Designing a nanobody against a Rhodovulum peroxiredoxin

An aspartate sits in a helix of this Rhodovulum peroxiredoxin, with a second aspartate one turn along, forming an acidic patch where our nanobody is modelled to bind. Every structure here is computed, so each effect on binding is a prediction rather than a measurement.

Target: MIGRFRQALAAGRRAVAETGPSDPAPQPVLALLALDETGRWVEGMRDRHLAAARAIGARALFVLSPHSARDFAGAGLLCEFLPLPEDLARTTGDGPGAIALYRQNRLRLILDKWGVQECRWAGDSAADLVAAWSPERDPRLRPIRFLPAPGGRSGGTAVNH

Starting nanobody: QVQLVESGGGSVQAGGSLRLSCAASGRDFKYYEMAWFRQAPGKERENVAVITGLAGRTYYAESVKGRFTISRDNAKNTVYLQMNSLKPEDTAVYYCAASALYRRRRGEPSAYNYWGQGTQVTVSS

A model of the two together, with the target as the first chain:
């Protein structure tokens, strides 16, 4: 079932692309925001994100921290970087409010640069950025469809063991 | 600077309930990760519950899961610990703690920059 569904979507995308005589339609970008994720969890998350982007004819963008980037190795990946709060605090001495605003502005610029409309996310650092994203309170922010990444830590309240 | 003041401690019979409050001073409360710790006589201080800043994600020690609930009210700069189904082993001094930006060692006392003075909770059998 899932395999047939993916093949049908891929076939439809290729057919549309082949009908463009002068300029191909701009390819959408599907973002993954994964700032805390490291270790063996990363390989599965990376591969699932690549597959999800392919299934809808999108380019996969990875928004990583220097911390998470160590394990997202791979040639040809589209990557953007967003520092963890503790790294900014250590290097700048700024307080948590200023750091949060800086990180929100960086995320806005990244998502605007790539024209992202859908952003998947995992981990607590990403959860805070998603919770702060409020286009109704800041007109500079576009409505972004934020969804939990499959197999990652979602934004829901969870009892931790 | 952040200053933390706990309240709501006291004595209660086993099976009873208490609600602890922690009033925080200072700016930017909504960005701080907040935690409750407890320390029984002769024991190491242990994490009880954590609530993250903006997202409000919650984490609990196994020994209190299902009985305790951490919550926050960012408009009042206050974090709460609702303690239900209390047991004598819950007897301890309870501390409120705050972390400005360190998330690397959640639940470890060294990850928290600011501490209250503590409030006593005593549960009689």

Numbering is sequential along each chain, with no antibody scheme. The target's aspartates are Asp124 and Asp128. Substitutions are always in the binder, and each candidate is built from and compared with the running best.

Problem: Does leucine in place of Ala100, in CDR3, strengthen the binder's hold?

Solution: No, predicted binding stays roughly where it is. Alanine grazes target Pro96 and leucine rests against it, but that extra nonpolar contact does not displace the starting design.

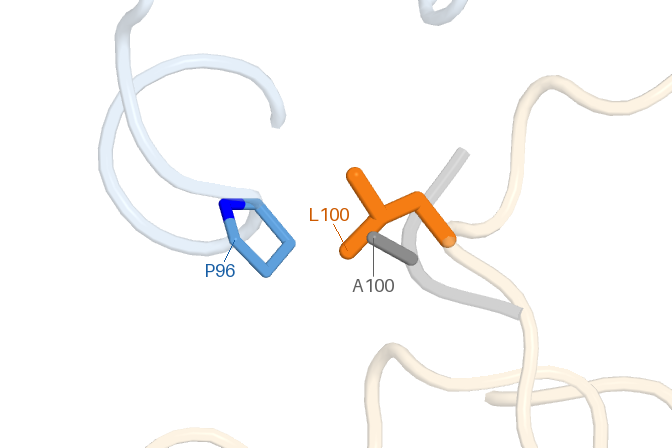
Leucine in place of Ala100 beside Pro96, with the old side chain gray, the new one orange and target residues blue. Only one of the repeated predictions is pictured each time, with dashes for its possible hydrogen bonds; only those that persist from model to model count as bonds in the text.

Problem: Suppose we put leucine in place of Tyr31, tryptophan in place of Ala55 and lysine in place of Tyr59. Is that an upgrade?

Solution: No, a large predicted downgrade, with no reliable pose. Tyr31 normally covers target Pro96, Gly97 and Ala100, Ala55 nestles against target Ala127 and Asp128, and Tyr59 hydrogen-bonds to target Asp124. Tryptophan may crowd the helix, but any of the three could be responsible.

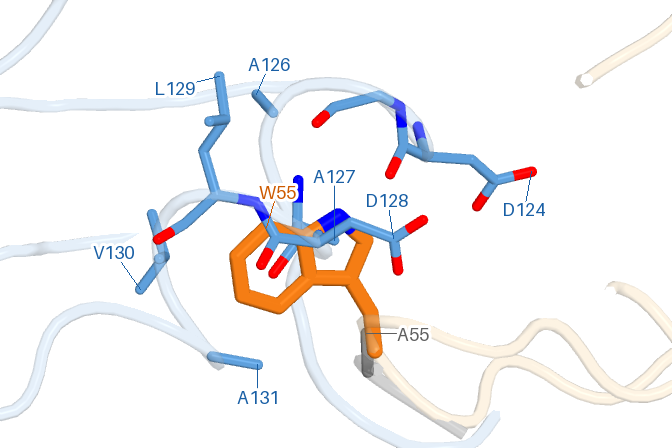
Tryptophan in place of Ala55, laid onto the earlier pose near target Asp124, Ala127 and Asp128.

Problem: Rate lysine in place of Gly56, leucine in place of Ala100 and aspartate in place of Asn113: helps, hurts or neutral?

Solution: The set helps predicted binding and becomes the running best. Leu100 again meets target Pro96, while binder Asn47 and Leu101 gain contact with target Val159 and Glu86, respectively. Leucine alone is neutral, so the other substitutions presumably contribute, although neither position steadily touches the target.

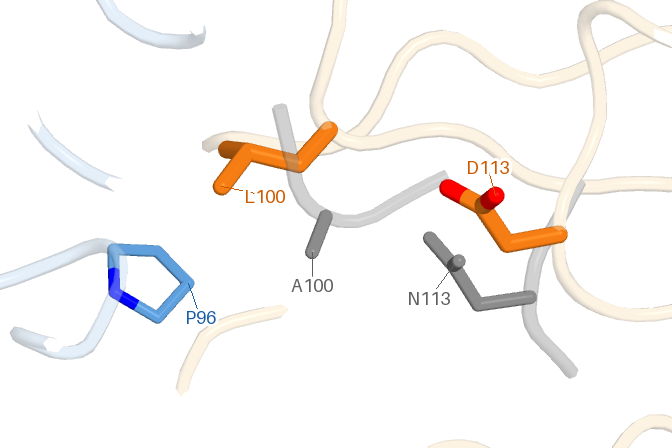
Leucine in place of Ala100 and aspartate in place of Asn113, with target Pro96.

Problem: Does isoleucine in place of Leu100 tighten the grip?

Solution: No, predicted binding is about the same, so leucine stays. The pose shifts, trading a few contacts elsewhere, but either greasy side chain can cover target Pro96.

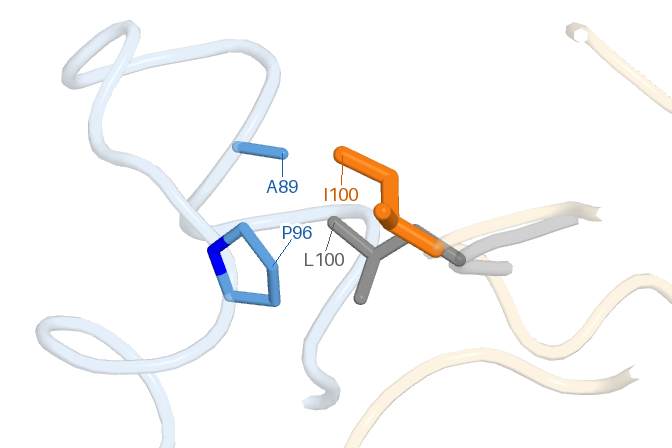
Isoleucine in place of Leu100, near target Ala89 and Pro96.

Problem: Would tryptophan in place of Tyr32, in CDR1, be an upgrade?

Solution: No, the prediction is a wash, and tyrosine stays. Tyrosine lies against target Pro96, whereas the larger ring only brushes it. Small gains elsewhere may compensate.

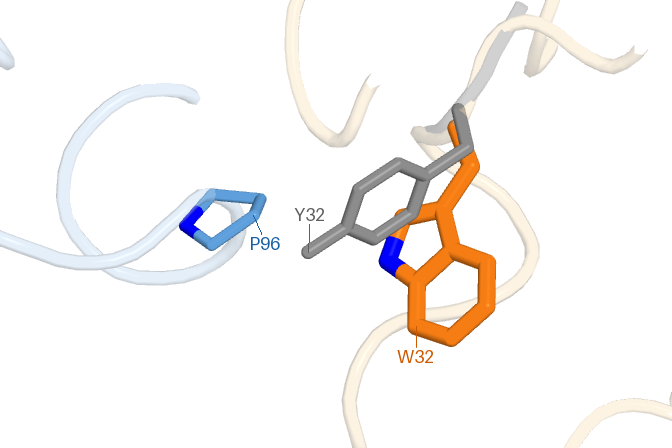
Tryptophan in place of Tyr32, beside target Pro96.

Problem: How would you rate tyrosine in place of Thr52, tryptophan in place of Tyr59 and asparagine in place of Arg104?

Solution: They hurt predicted binding badly, leaving the pose uncertain. Thr52 and Tyr59 ordinarily touch target Asp124, and Arg104 hydrogen-bonds to target His67. Added bulk and the missing Tyr59 hydroxyl plausibly disrupt the fit around Asp124.

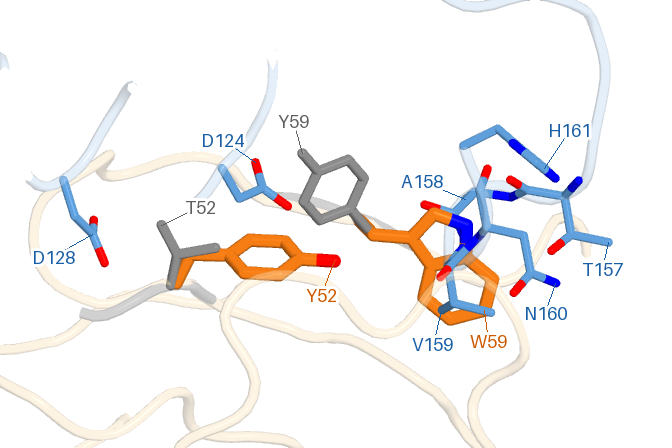
Tryptophan in place of Tyr59 and tyrosine in place of Thr52, laid onto the earlier pose near target Asp124, Asp128 and Ala158.

Problem: Do alanine in place of Leu101, glycine in place of Arg103 and glutamate in place of Pro109 strengthen binding?

Solution: No, predicted binding gets far weaker. Position 101 loses target Pro85 and Glu86, position 103 loses its faint touch on Glu86, and the pose shifts, breaking binder Arg104's bond to target His67. Position 109 has no steady contact either way, though replacing proline could loosen the loop.

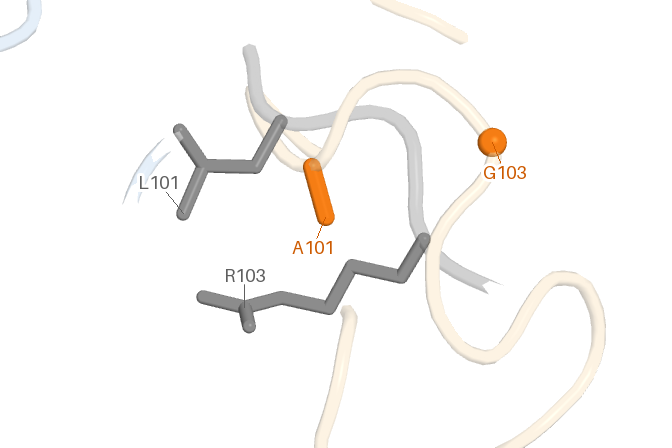
Alanine in place of Leu101 and glycine in place of Arg103, with the old binder laid onto the new pose and no target residue close enough to draw.

Problem: Suppose we use tyrosine in place of Val50, serine in place of Leu54 and phenylalanine in place of Tyr102. Is that an upgrade?

Solution: No, a steep predicted downgrade, without a trustworthy pose. In the running best, Val50 skims target Val159, Leu54 leans on target Asp128, and Tyr102 fits among target Asp36, Pro85 and Ser125. Its hydroxyl may suit those mostly polar neighbours, but this candidate cannot separate the causes.

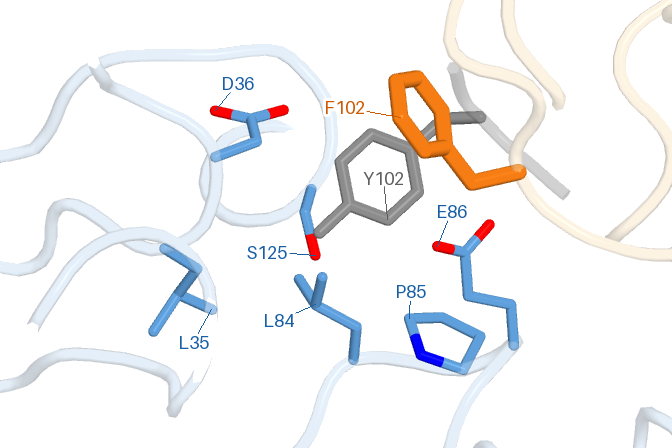
Phenylalanine in place of Tyr102, laid onto the earlier pose near target Asp36, Pro85 and Ser125.

Problem: Do threonine in place of Glu33, alanine in place of Leu101 and glycine in place of Arg103 help, hurt or do neither?

Solution: They help predicted binding, giving a new running best. Ala101 and Gly103 make only glancing contacts, but the pose shifts, binder Leu100 reaches target Glu86, and binder Asp28 bonds to the backbone of target Gly97. The same pair fares badly alongside Glu109, so context matters. Position 33 has no steady contact, though shedding a negative charge may suit this acidic site.

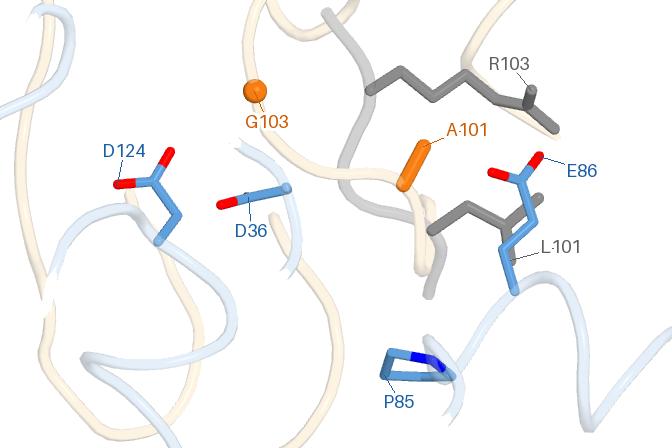
Alanine in place of Leu101 and glycine in place of Arg103, near target Asp36, Pro85, Glu86 and Asp124.

Problem: Does phenylalanine in place of Gly107 strengthen the hold?

Solution: Yes, it strengthens predicted binding and joins the running best. Glycine makes no steady contact, whereas the ring settles against target Ala158, and neighbouring binder Arg106 forms a salt bridge with target Asp124. Both the nonpolar contact and the charge pair probably contribute.

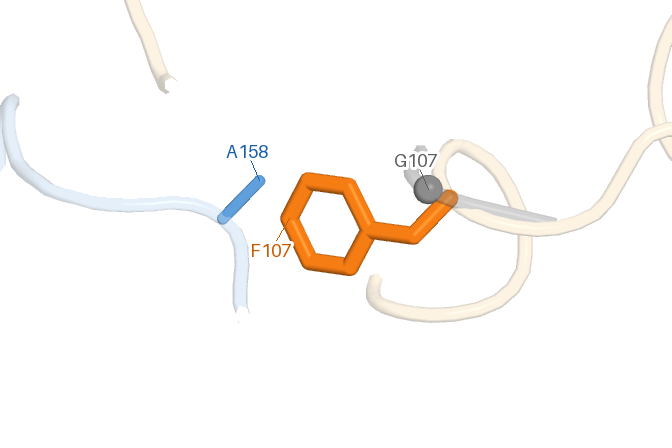
Phenylalanine in place of Gly107, beside target Ala158.

Problem: Would going back to alanine in place of Leu100 be an upgrade?

Solution: No, a large predicted downgrade. Alanine keeps target Pro96 but loses Glu86, and binder Asp28, Leu54 and Tyr102 each lose a contact, despite some gains elsewhere. Leucine, neutral in the starting design, seems to matter now that position 101 is small and the pose has moved.

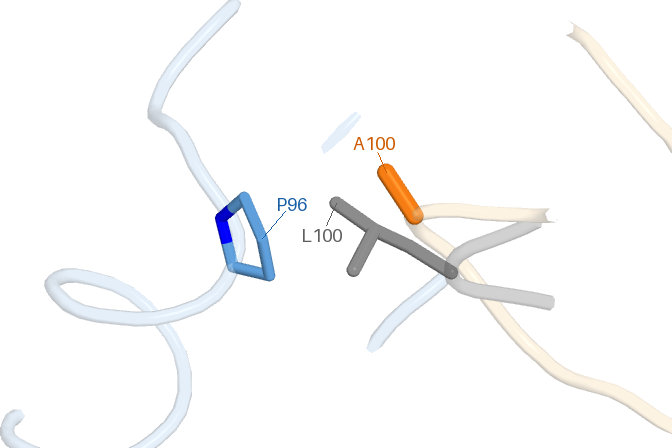
Alanine in place of Leu100 near target Pro96, with the old binder laid onto the new pose.

Problem: Rate arginine in place of Gly103: helps, hurts or neutral?

Solution: Neutral in the prediction, so glycine stays. Where glycine just brushes target Asp36, arginine bonds to target His67 and forms salt bridges with target Glu86 and Asp87. However, it nears positively charged target Arg90, and binder Arg105 loses its own bridge to Glu86, so gains and costs may cancel.

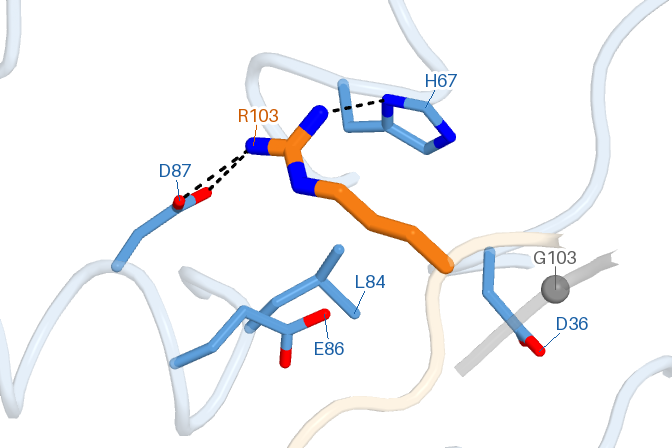
Arginine in place of Gly103, near target His67, Glu86 and Asp87.

Problem: Does tyrosine in place of Asp28 strengthen binding?

Solution: No, predicted binding hardly moves, and aspartate stays. The ring covers target Pro96 and Gly97 but gives up the hydrogen bond to Gly97's backbone, while binder Leu100 slips off Pro96. It looks like an even trade.

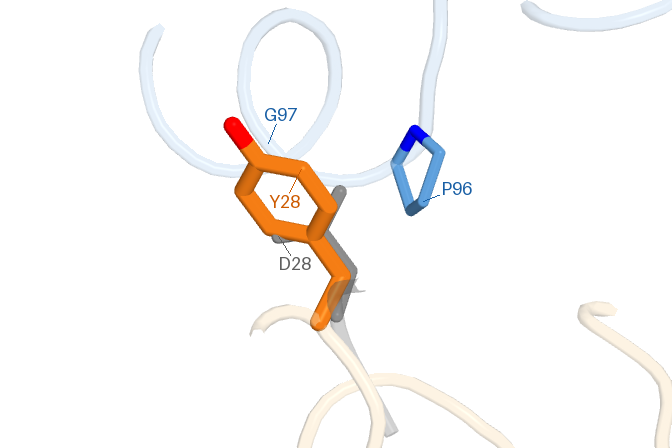
Tyrosine in place of Asp28, beside target Pro96 and Gly97.

Problem: Suppose we try lysine in place of Leu54, threonine in place of Tyr102 and tyrosine in place of Arg104. Is that an upgrade?

Solution: No, a severe predicted downgrade. Position 54 trades target Asp128 for Ala132, and position 104 leaves the like charge of target Arg153 to touch His67. Tyr102 had reached target Asp36, Pro85, Glu86, Asp124, Ser125 and Asp128, yet threonine holds none of them, probably the greatest cost.

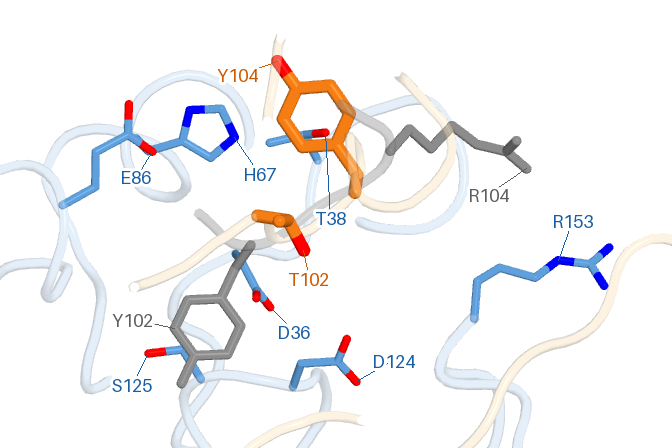
Threonine in place of Tyr102 and tyrosine in place of Arg104, near target Asp36, His67, Asp124 and Arg153.

Problem: How would you rate threonine in place of Tyr31, tryptophan in place of Tyr102 and valine in place of Gly103?

Solution: They hurt predicted binding greatly, and no dependable pose emerges. Threonine offers less surface to target Pro96, tryptophan lacks tyrosine's hydroxyl for target Asp128, and valine adds bulk near target Asp36. Any of these could matter.

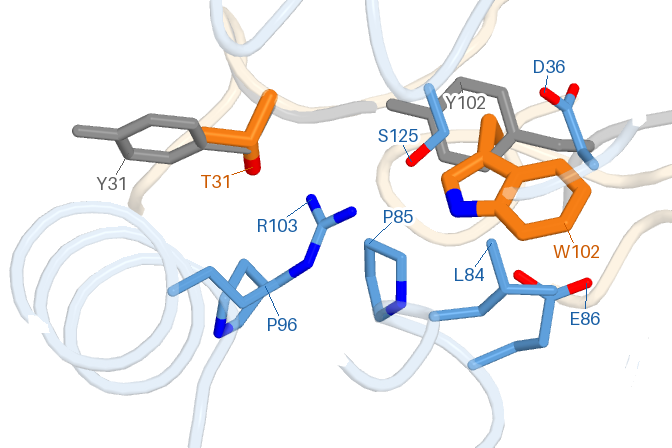
Tryptophan in place of Tyr102 and threonine in place of Tyr31, laid onto the earlier pose near target Asp36, Pro85 and Pro96.

Problem: Does isoleucine in place of Thr52 strengthen the hold?

Solution: No, predicted binding gets weaker. Both residues touch target Asp124, so contacts alone do not explain it. A small polar side chain may suit that carboxylate better than a larger, greasy one.

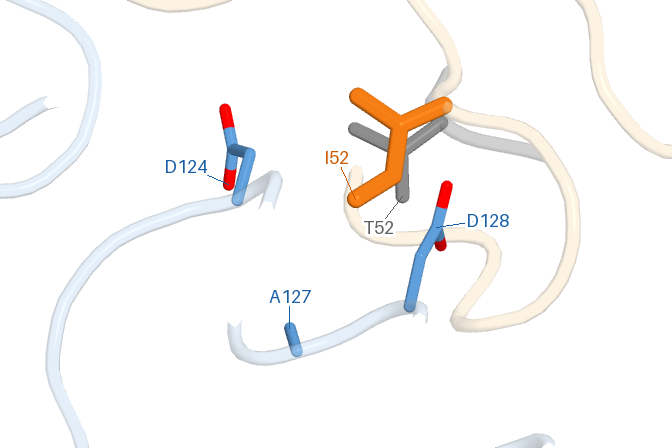
Isoleucine in place of Thr52, near target Asp124, Ala127 and Asp128.

Problem: Would asparagine in place of Asp28, aspartate in place of Thr52 and methionine in place of Leu54 be an upgrade?

Solution: No, a predicted downgrade. Position 28 loses its bond to target Gly97, Asp52 brings a like charge beside target Asp124, and position 54 lets go of target Asp128. The pose shifts and binder Ala55 loses its helix contacts, though Arg57 gains a salt bridge to Asp128. Repulsion may contribute.

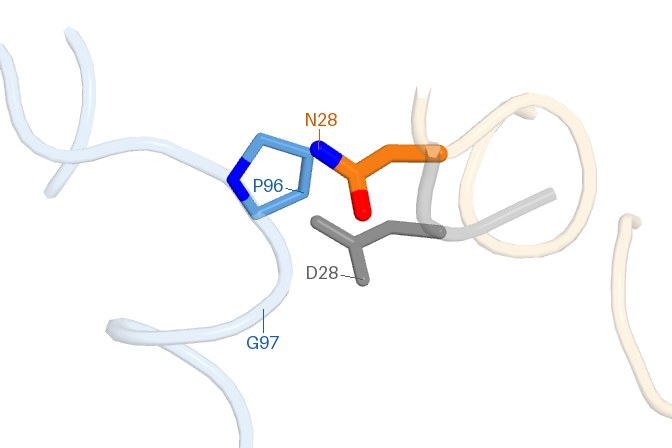
Asparagine in place of Asp28, beside target Pro96 and Gly97.

The overall best carries Thr33, Lys56, Leu100, Ala101, Gly103, Phe107 and Asp113. It is predicted to bind far better than the start, with a confidently modelled interface.

Final nanobody: QVQLVESGGGSVQAGGSLRLSCAASGRDFKYYTMAWFRQAPGKERENVAVITGLAKRTYYAESVKGRFTISRDNAKNTVYLQMNSLKPEDTAVYYCAASLAYGRRRFEPSAYDYWGQGTQVTVSS

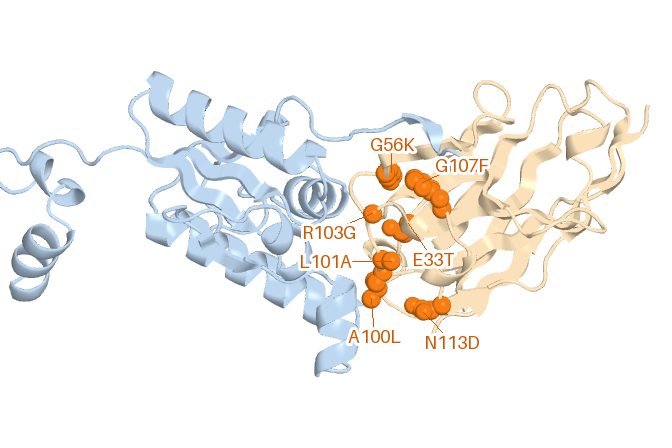
The final complex, with the target pale blue, the binder pale orange and side chains that differ from the start as orange spheres.

What does this target want? At target Asp124, the predictions favor positive and polar partners: binder Arg57 and Arg106 for salt bridges, Tyr59 for a hydrogen bond, and small, uncharged Thr52. Target Asp128 takes hydrogen bonds from binder Tyr102 and the backbones of Leu54 and Ala55. Around target Pro96, the predictions favor rings at binder positions 31 and 32 and a sizeable nonpolar residue at 100 that also reaches Glu86. Binder Phe107 covers target Ala158, while the backbones of binder Thr58 and Tyr60 pair with the target's Gly156 to Ala158 strand.

The predictions argue against shrinking Leu100 in the final design or making position 52 greasy. They also caution against negative charge or bulk near Asp124 and against replacing Tyr31, Leu54, Tyr59 or Tyr102, although that evidence comes from combined substitutions.